Student: How does a binder grip a surface where exposed hydrophobic side chains lie beside both acidic and basic ones? The target is a tail fiber assembly protein from Enterobacterales, and the binder is a nanobody.

Target sequence: MKLTDENKRKPVITLHSIMEGSSSITQVFYDEDGDWQFFDSEIISETDYMVVGVNQIISVDNSLLFLPDMSLGEKVQRTSKSGGWEKF

Starting nanobody: QVQLQESGGGLVQPGGSLRLSCAASGSTSSIRAIGWYRQVPGKERELVATIWRSGIRAFADSARGRFTISRGNAKNTVYLQMNNLKPEDTAVYYCWSSVRDRGYSETWGQGTQVTVSS

Predicted starting complex, target first:
Amino acid sequence: MKLTDENKRKPVITLHSIMEGSSSITQVFYDEDGDWQFFDSEIISETDYMVVGVNQIISVDNSLLFLPDMSLGEKVQRTSKSGGWEKF
Amino acid sequence: QVQLQESGGGLVQPGGSLRLSCAASGSTSSIRAIGWYRQVPGKERELVATIWRSGIRAFADSARGRFTISRGNAKNTVYLQMNNLKPEDTAVYYCWSSVRDRGYSETWGQGTQVTVSS
Repeated sequence: MKLTDENKRKPVITLHSIMEGSSSITQVFYDEDGDWQFFDSEIISETDYMVVGVNQIISVDNSLLFLPDMSLGEKVQRTSKSGGWEKF
Repeated sequence: QVQLQESGGGLVQPGGSLRLSCAASGSTSSIRAIGWYRQVPGKERELVATIWRSGIRAFADSARGRFTISRGNAKNTVYLQMNNLKPEDTAVYYCWSSVRDRGYSETWGQGTQVTVSS
């Protein structure tokens, strides 16, 4: 599944810190249910979870256009916002 | 197919609480997520809260800390508990679900009016 092929309003899971710009996306999950999760590599507090649309997360980070085609249950990471995506 | 029916809307004073319900029927095993959007006239629908099949619950910034979302015992009903309501929470609230059955699709409820006014 390519993120850019999803419905633009589909809800995705991210973090308040990512949406406000105090953190950056370094981990992306396409889980077994076909749901997207966008995290930094930090320990996550439950109160930091935020729901946004697919178009909103791409708007915050245009480098998501370079995500590989992902199969159910796959996860990728990078060391920085300018780095390449690697399965892990 | 999945059908969604909202209930629990109404008039409430600022600082008050309401609980919205969304009952899902039909092919409910195909549901991946159930959530709530709201719409003020002249504006686009905005996300409020979503509960995923995994059990993760997440909220839009406007709902953070004031709203909670939960499933009923039968798991085909989702509740939005809205506390400390403000006049800016006045909107039509829509239940929404994502469905995966040979492809992605969405289902919307008819909406329920929430009015927060003194």

Tutor: It must cover the nonpolar parts without leaving buried charges unpaired. Every structure and outcome here is a computed guess, presumably reasonable but not measured. Changes are always in the binder, numbered sequentially rather than by an antibody scheme.

Student: Is binding enhanced by p.Ala33Lys + p.Ser98Arg?

Tutor: No, it is predicted to be greatly diminished. Binder Ala33 in CDR1 and Ser98 in CDR3 have no steady contacts to lose, yet with long, positive side chains there the model cannot place the binder reliably. The contacts don't say why.

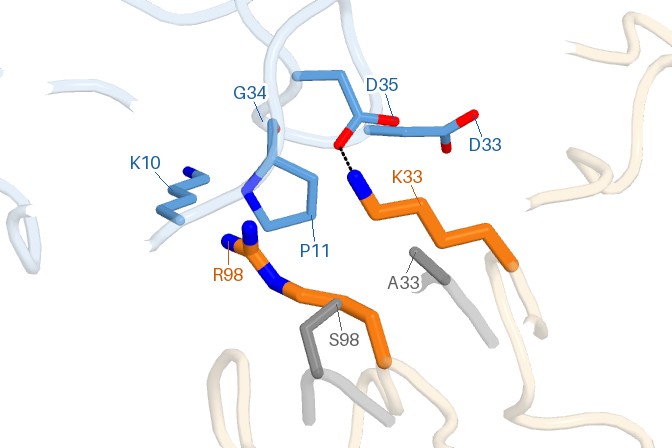
Binder changes p.Ala33Lys + p.Ser98Arg, with old side chains gray, new ones orange, and target residues, including Lys10, Asp33 and Asp35, blue. Throughout, dashed lines are the polar contacts of just the one model drawn; the description keeps to bonds found in a majority of the models.

Student: True or false: p.Arg53Lys + p.Arg57Lys binds about as well as the starting design?

Tutor: False; predicted binding is worse. These CDR2 arginines only graze target Asp33 and Tyr49, respectively. Lysine keeps the charge, yet the pose becomes uncertain, so charge alone seems insufficient.

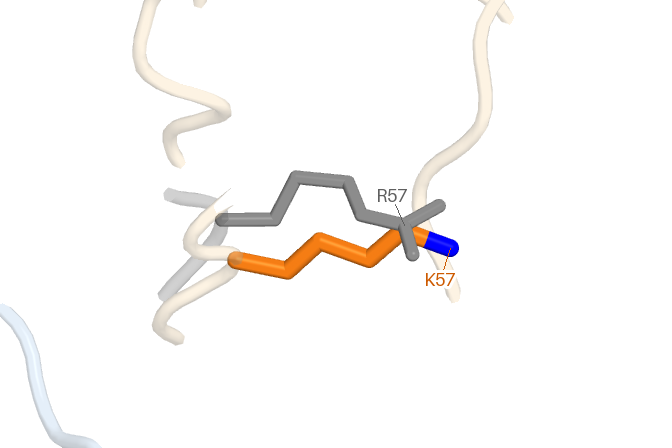
Binder change p.Arg57Lys, with no target residue near enough to draw.

Student: How does p.Trp52Tyr + p.Arg53Lys + p.Ala58Val + p.Phe59Val look?

Tutor: Unremarkable, with predicted binding about unchanged. In CDR2, Tyr52 keeps target Ile13, Asp35 and Val51 but lets go of Pro11 and Val12. Val58 covers target Tyr49, Met50 and Val51 as alanine does, and Lys53 leans on target Asp33. The backbone hydrogen bond from binder position 59 to target Val51 disappears, as do framework bonds to target Arg9. A new salt bridge from binder Arg32 to target Asp35 may help compensate.

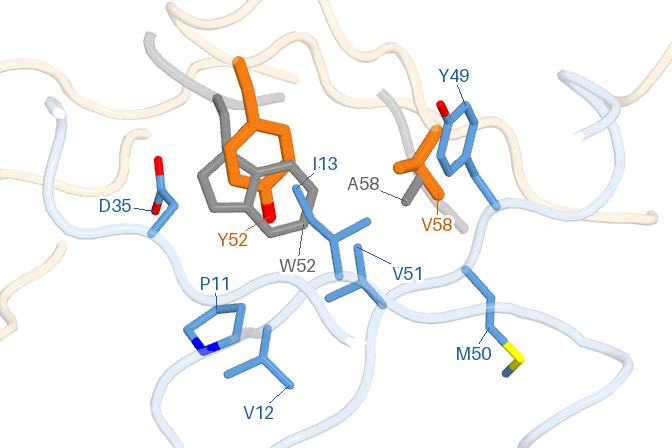
Binder changes p.Trp52Tyr + p.Ala58Val near target Pro11, Ile13, Tyr49 and Val51.

Student: Is p.Trp52Phe + p.Arg57Thr an upgrade?

Tutor: Yes, a large predicted upgrade, and it becomes the best design so far. Binder Phe52 retains target Pro11, Ile13, Asp35 and Val51, giving up Val12, while Thr57 brushes target Tyr49 just as arginine does. A compact, nonpolar ring may fit this largely hydrophobic patch better, but either change could be responsible.

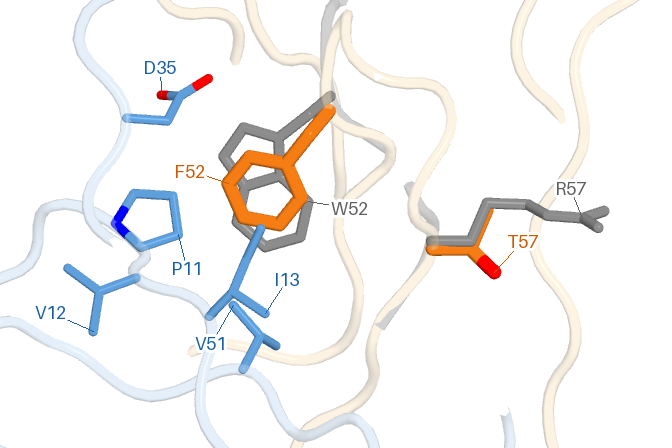
Binder changes p.Trp52Phe + p.Arg57Thr near target Pro11, Ile13, Asp35 and Val51.

Student: Does p.Arg32Lys + p.Ala58Leu give better affinity than the best design so far?

Tutor: No, much poorer predicted affinity, with no dependable pose. Binder Arg32 in CDR1 rests on target Asp33, and Ala58 lies against target Tyr49, Met50 and Val51. Leucine may be too large where valine seems tolerated, or lysine may replace arginine poorly.

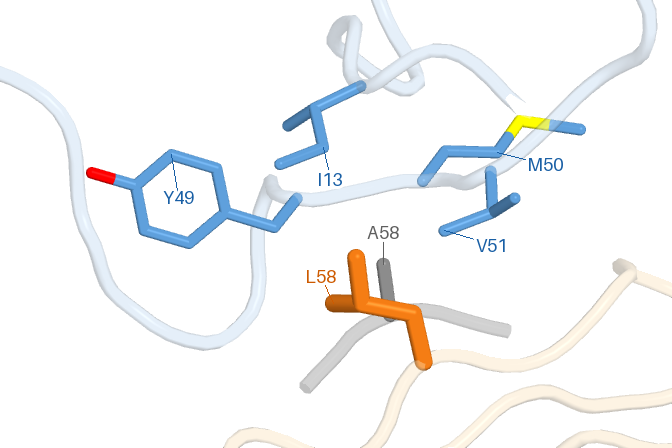
Binder change p.Ala58Leu near target Ile13, Tyr49, Met50 and Val51.

Student: Does p.Arg53Ala + p.Ile56Gly enhance binding?

Tutor: No, predicted binding falls sharply, and the pose is unresolved. In the best design so far, binder Arg53 forms a salt bridge with target Asp33, and Ile56 covers target Ile13 and Tyr49. Trimming both CDR2 side chains probably sacrifices charge pairing and hydrophobic burial together.

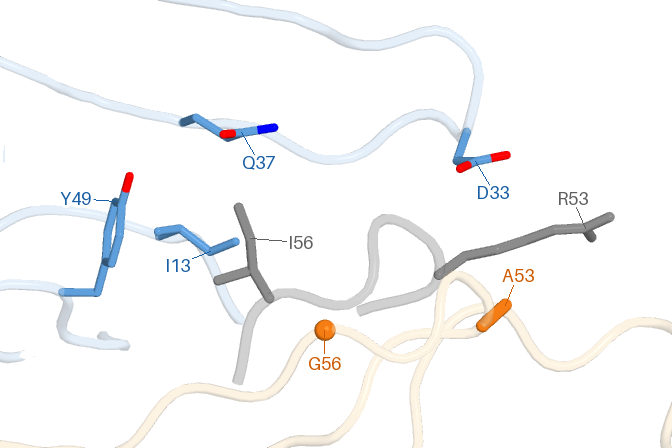
Binder changes p.Arg53Ala + p.Ile56Gly near target Ile13, Asp33, Gln37 and Tyr49.

Student: True or false: p.Arg32His + p.Trp96Leu roughly matches the best design so far?

Tutor: False; it is predicted to bind far worse and has no clear placement. Binder Arg32 meets target Asp33, and Trp96 in CDR3 sits against target Pro11. Histidine is shorter and mostly neutral, and leucine lacks a broad ring to lay against proline, so both changes are suspects.

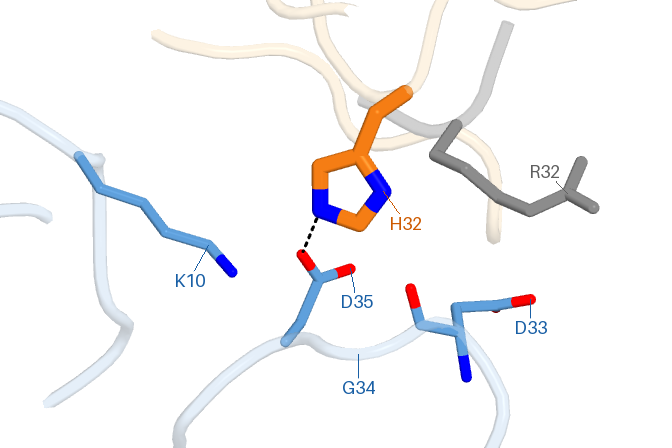
Binder change p.Arg32His near target Lys10, Asp33 and Asp35.

Student: What is the outlook for p.Phe52Gly + p.Arg53Tyr?

Tutor: Very poor; predicted binding deteriorates and no convincing pose remains. Glycine removes the binder's ring from target Pro11, Ile13 and Val51, presumably leaving a gap, while tyrosine cannot reproduce the salt bridge to target Asp33.

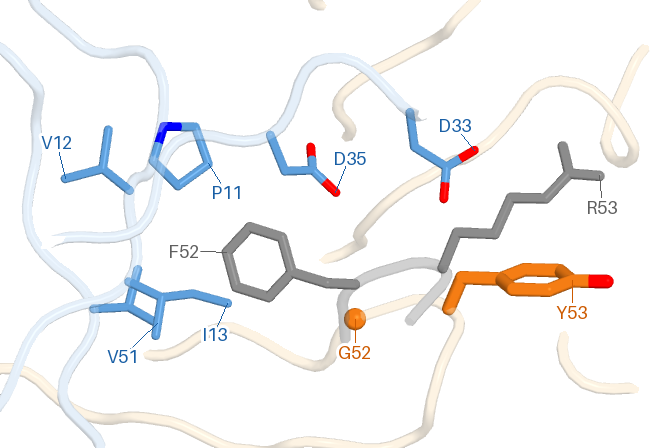
Binder changes p.Phe52Gly + p.Arg53Tyr near target Pro11, Ile13, Asp33 and Val51.

Student: Is p.Ser54Asp + p.Phe59Tyr a step up?

Tutor: No, it is a predicted downgrade. Binder Tyr59 keeps the backbone hydrogen bond to target Val51. Binder Ser54 in CDR2 only skims target Asp33, but aspartate there comes close to target Asp31. Repulsion at that particular spacing is plausible, although the tyrosine could also contribute.

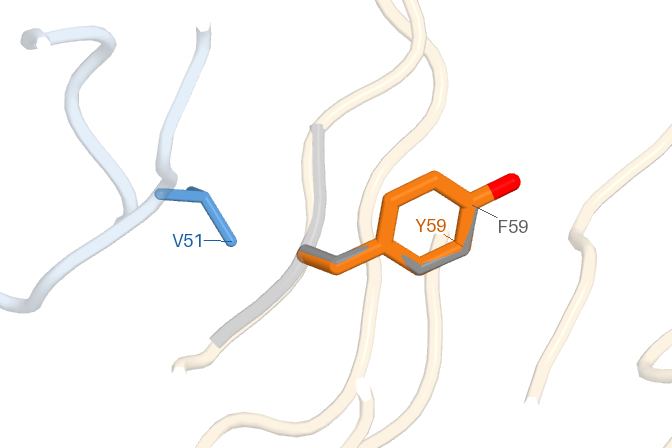
Binder change p.Phe59Tyr beside target Val51.

Student: Does p.Phe52Met + p.Phe59Met raise affinity?

Tutor: No, expected affinity is much poorer, and the model settles on no pose. Binder Phe52 offers target Ile13 and Val51 a flat, rigid face that flexible methionine may imitate badly. Position 59 bonds to target Val51 through its backbone, so any effect there is harder to explain.

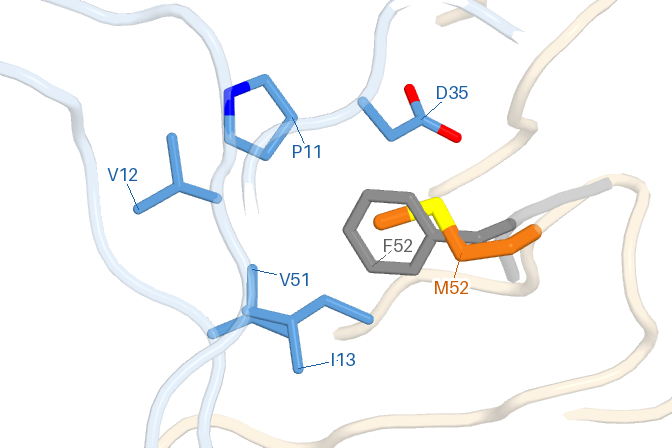
Binder change p.Phe52Met near target Pro11, Ile13, Asp35 and Val51.

Student: Is binding enhanced by p.Ala58Gln + p.Tyr104Asn?

Tutor: No, it is greatly diminished in the prediction, with the binder's placement uncertain. Glutamine brings a larger, polar group to the spot against target Tyr49, Met50 and Val51, possibly crowding it. Asparagine removes the CDR3 ring that rests on target Lys10.

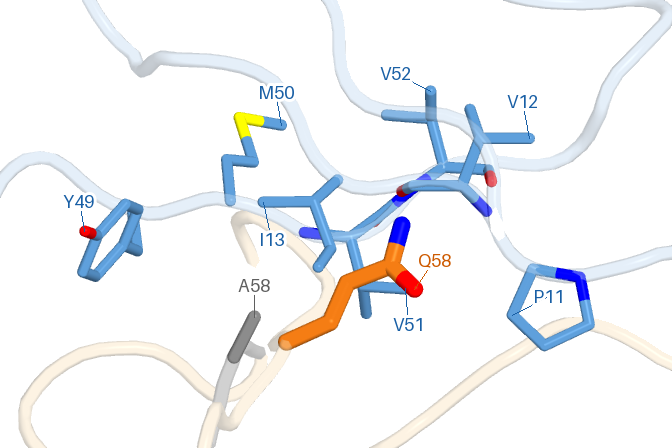
Binder change p.Ala58Gln, laid onto the earlier design's pose, near target Tyr49, Met50 and Val51.

Student: True or false: p.Ser98Arg + p.Tyr104Phe binds about as well as the best design so far?

Tutor: False; it is predicted to bind better, and both changes carry forward. Where serine has no lasting contact, binder Arg98 forms a salt bridge with target Asp35 and a hydrogen bond to the backbone of target Asp33, despite lying against the positive target Lys10. The ring at binder position 104 moves from target Lys10 to Asp33, Gly34 and Leu72. These gains apparently outweigh binder Phe52 losing target Pro11. Arg98 also appears in the first trial, so its surroundings seem to matter.

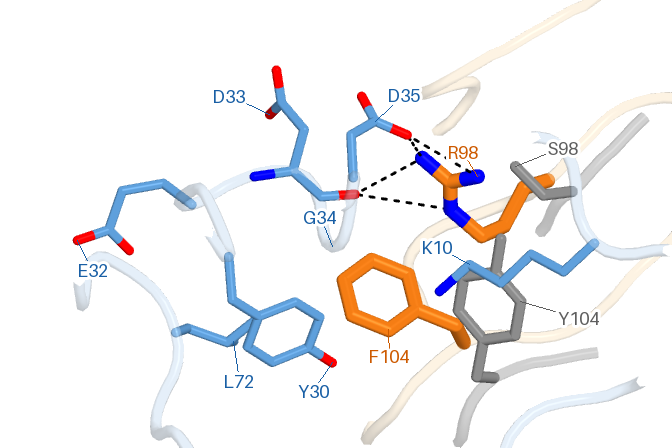
Binder changes p.Ser98Arg + p.Tyr104Phe near target Lys10, Asp33, Gly34, Asp35 and Leu72.

Student: How does p.Ala33Lys + p.Thr57Pro look?

Tutor: Very poor; modelled binding deteriorates and the pose cannot be trusted. Binder Ala33 just reaches target Asp35, and Thr57 just reaches target Tyr49. Lysine could pair with the acid, and proline could restrict CDR2, but these faint contacts don't explain the loss.

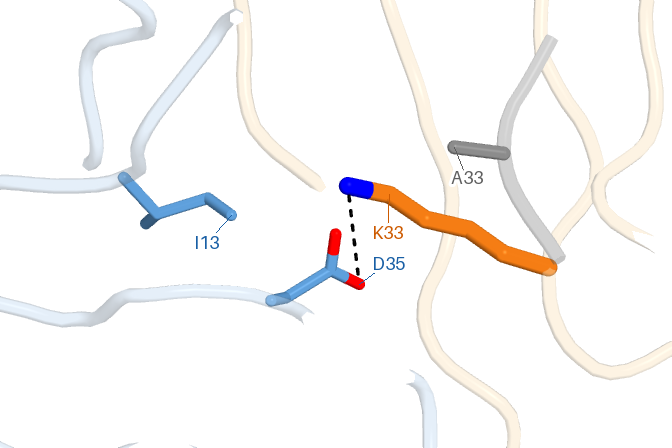
Binder change p.Ala33Lys near target Ile13 and Asp35.

Student: Is p.Phe52Ile + p.Phe104Leu an upgrade?

Tutor: No, it is a large predicted downgrade. Binder Ile52 keeps target Ile13 and Asp35 but loses Val51, and Leu104 keeps target Asp33 and Leu72 but loses Gly34. Binder Arg98 also loses its hydrogen bond to the target backbone. Despite some new packing nearby, branched side chains seem unable to replace both rings.

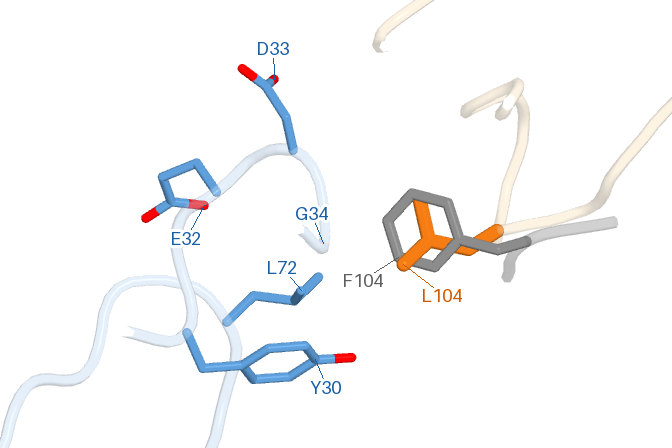
Binder change p.Phe104Leu near target Asp33, Gly34 and Leu72.

Student: Does p.Phe59Trp + p.Arg98Leu + p.Arg100Lys + p.Phe104Leu give better affinity?

Tutor: No, far poorer computed affinity, and no reliable pose. Binder Leu98 cannot form the salt bridge to target Asp35, and Leu104 removes the ring over target Gly34. Those are likely costs, but I cannot separate them from added bulk at position 59, whose backbone binds target Val51, or from replacing Arg100, which grazes target Leu72.

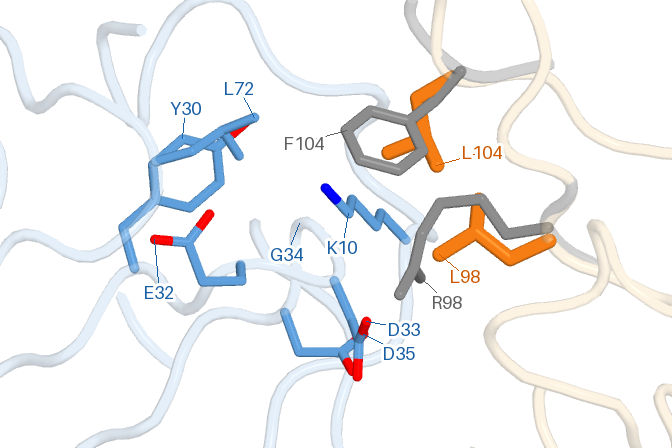
Binder changes p.Arg98Leu + p.Phe104Leu, laid onto the earlier design's pose, near target Lys10, Gly34, Asp35 and Leu72.

Student: Is binding enhanced by p.Ala33Lys + p.Ser54Glu + p.Gly55Asp + p.Thr57Pro?

Tutor: Yes, predicted binding is enhanced, making this the best design so far. Binder Lys33 forms a salt bridge with target Asp35, and Phe52 gains target Gln37 and Phe39, though some framework contacts go. Pro57 still only brushes target Tyr49. Since Lys33 and Pro57 fare badly without Glu54 and Asp55, that acidic pair makes the difference here. Neither touches the target steadily, so they may act through loop shape or charge balance.

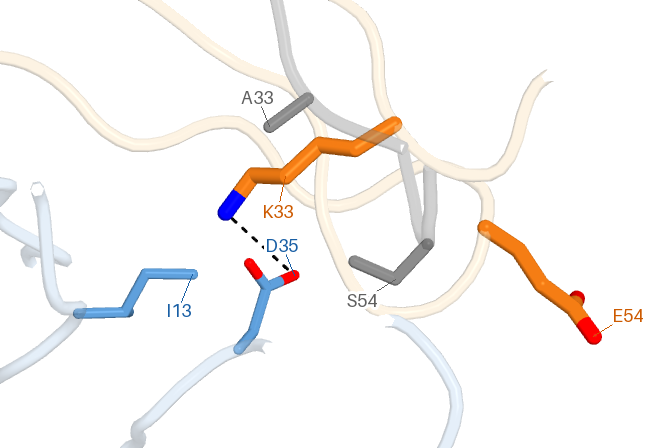
Binder changes p.Ala33Lys + p.Ser54Glu near target Ile13 and Asp35.

Student: True or false: p.Arg32Tyr + p.Phe104Trp is about equal to the best design so far?

Tutor: False; it is expected to bind far worse. Binder Tyr32 still touches target Asp33 but lacks arginine's salt bridge. Trp104 keeps target Asp33 while losing Gly34 and Leu72, suggesting that the larger ring fits badly. Binder Arg98 again loses its hydrogen bond to the target backbone.

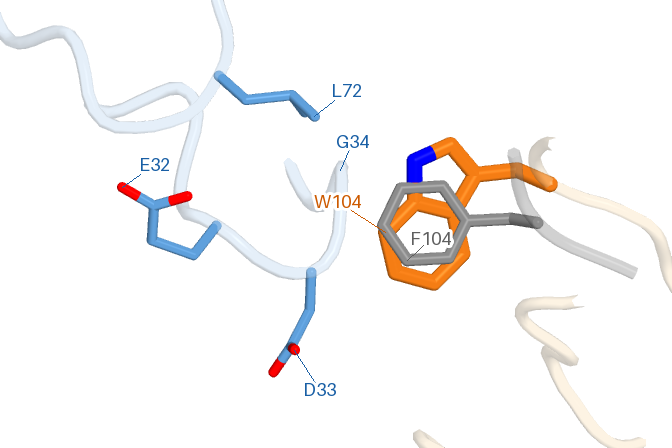
Binder change p.Phe104Trp near target Glu32, Asp33, Gly34 and Leu72.

Student: How does p.Arg32Gln + p.Phe59Met + p.Arg98Tyr + p.Phe104His look?

Tutor: Very poor; predicted binding deteriorates and the pose shifts. Binder Gln32 and Tyr98 give up the salt bridges to target Asp33 and Asp35, with Tyr98 resting on target Lys10 instead. His104 has no steady partner, and Met59 keeps the backbone bond to target Val51 but not to Tyr49. The target's acidic stretch probably loses too many partners.

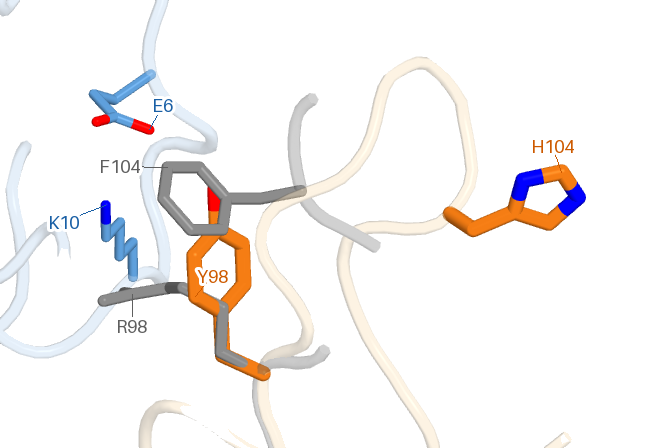
Binder changes p.Arg98Tyr + p.Phe104His, with the old binder laid onto the new pose, near target Glu6 and Lys10.

Student: Which design is best overall?

Tutor: The one carrying p.Ala33Lys + p.Trp52Phe + p.Ser54Glu + p.Gly55Asp + p.Arg57Pro + p.Ser98Arg + p.Tyr104Phe. It is predicted to bind far better than the start, with a confidently modelled interface.

Final sequence: QVQLQESGGGLVQPGGSLRLSCAASGSTSSIRKIGWYRQVPGKERELVATIFREDIPAFADSARGRFTISRGNAKNTVYLQMNNLKPEDTAVYYCWSRVRDRGFSETWGQGTQVTVSS

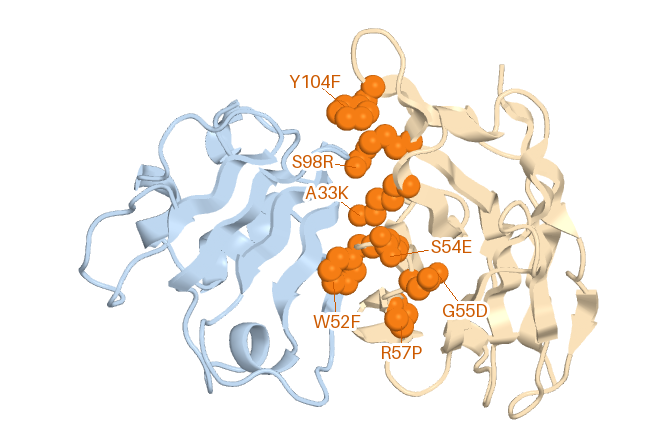
The final complex, with the target pale blue, the binder pale orange, and side chains that differ from the start as orange spheres.

Student: So what does this target want from a binder?

Tutor: The predictions favor positive side chains at its acidic stretch: binder Arg32 for target Asp33, and binder Lys33 and Arg98 for target Asp35. They favor phenylalanine at binder position 52, against target Ile13, Gln37, Phe39 and Tyr49, and at 104, against target Asp33, Gly34 and Leu72.

In CDR2, they favor keeping Arg53, which now hydrogen bonds to target Gln37, along with Ile56 and a small residue at 58 against target Tyr49. The backbone of binder Phe59 pairs with target Tyr49 and Val51. From the framework, Leu47 covers target Pro11 and Val51, while Glu44 and Arg64 form salt bridges with target Arg9 and Asp48, respectively.

The predictions argue against nonaromatic residues at binder position 52, leucine or glutamine at 58, losing the charge at 32 or 98, and adding Lys33 and Pro57 without Glu54 and Asp55. Every trial combines changes, so these preferences for individual positions remain inferences.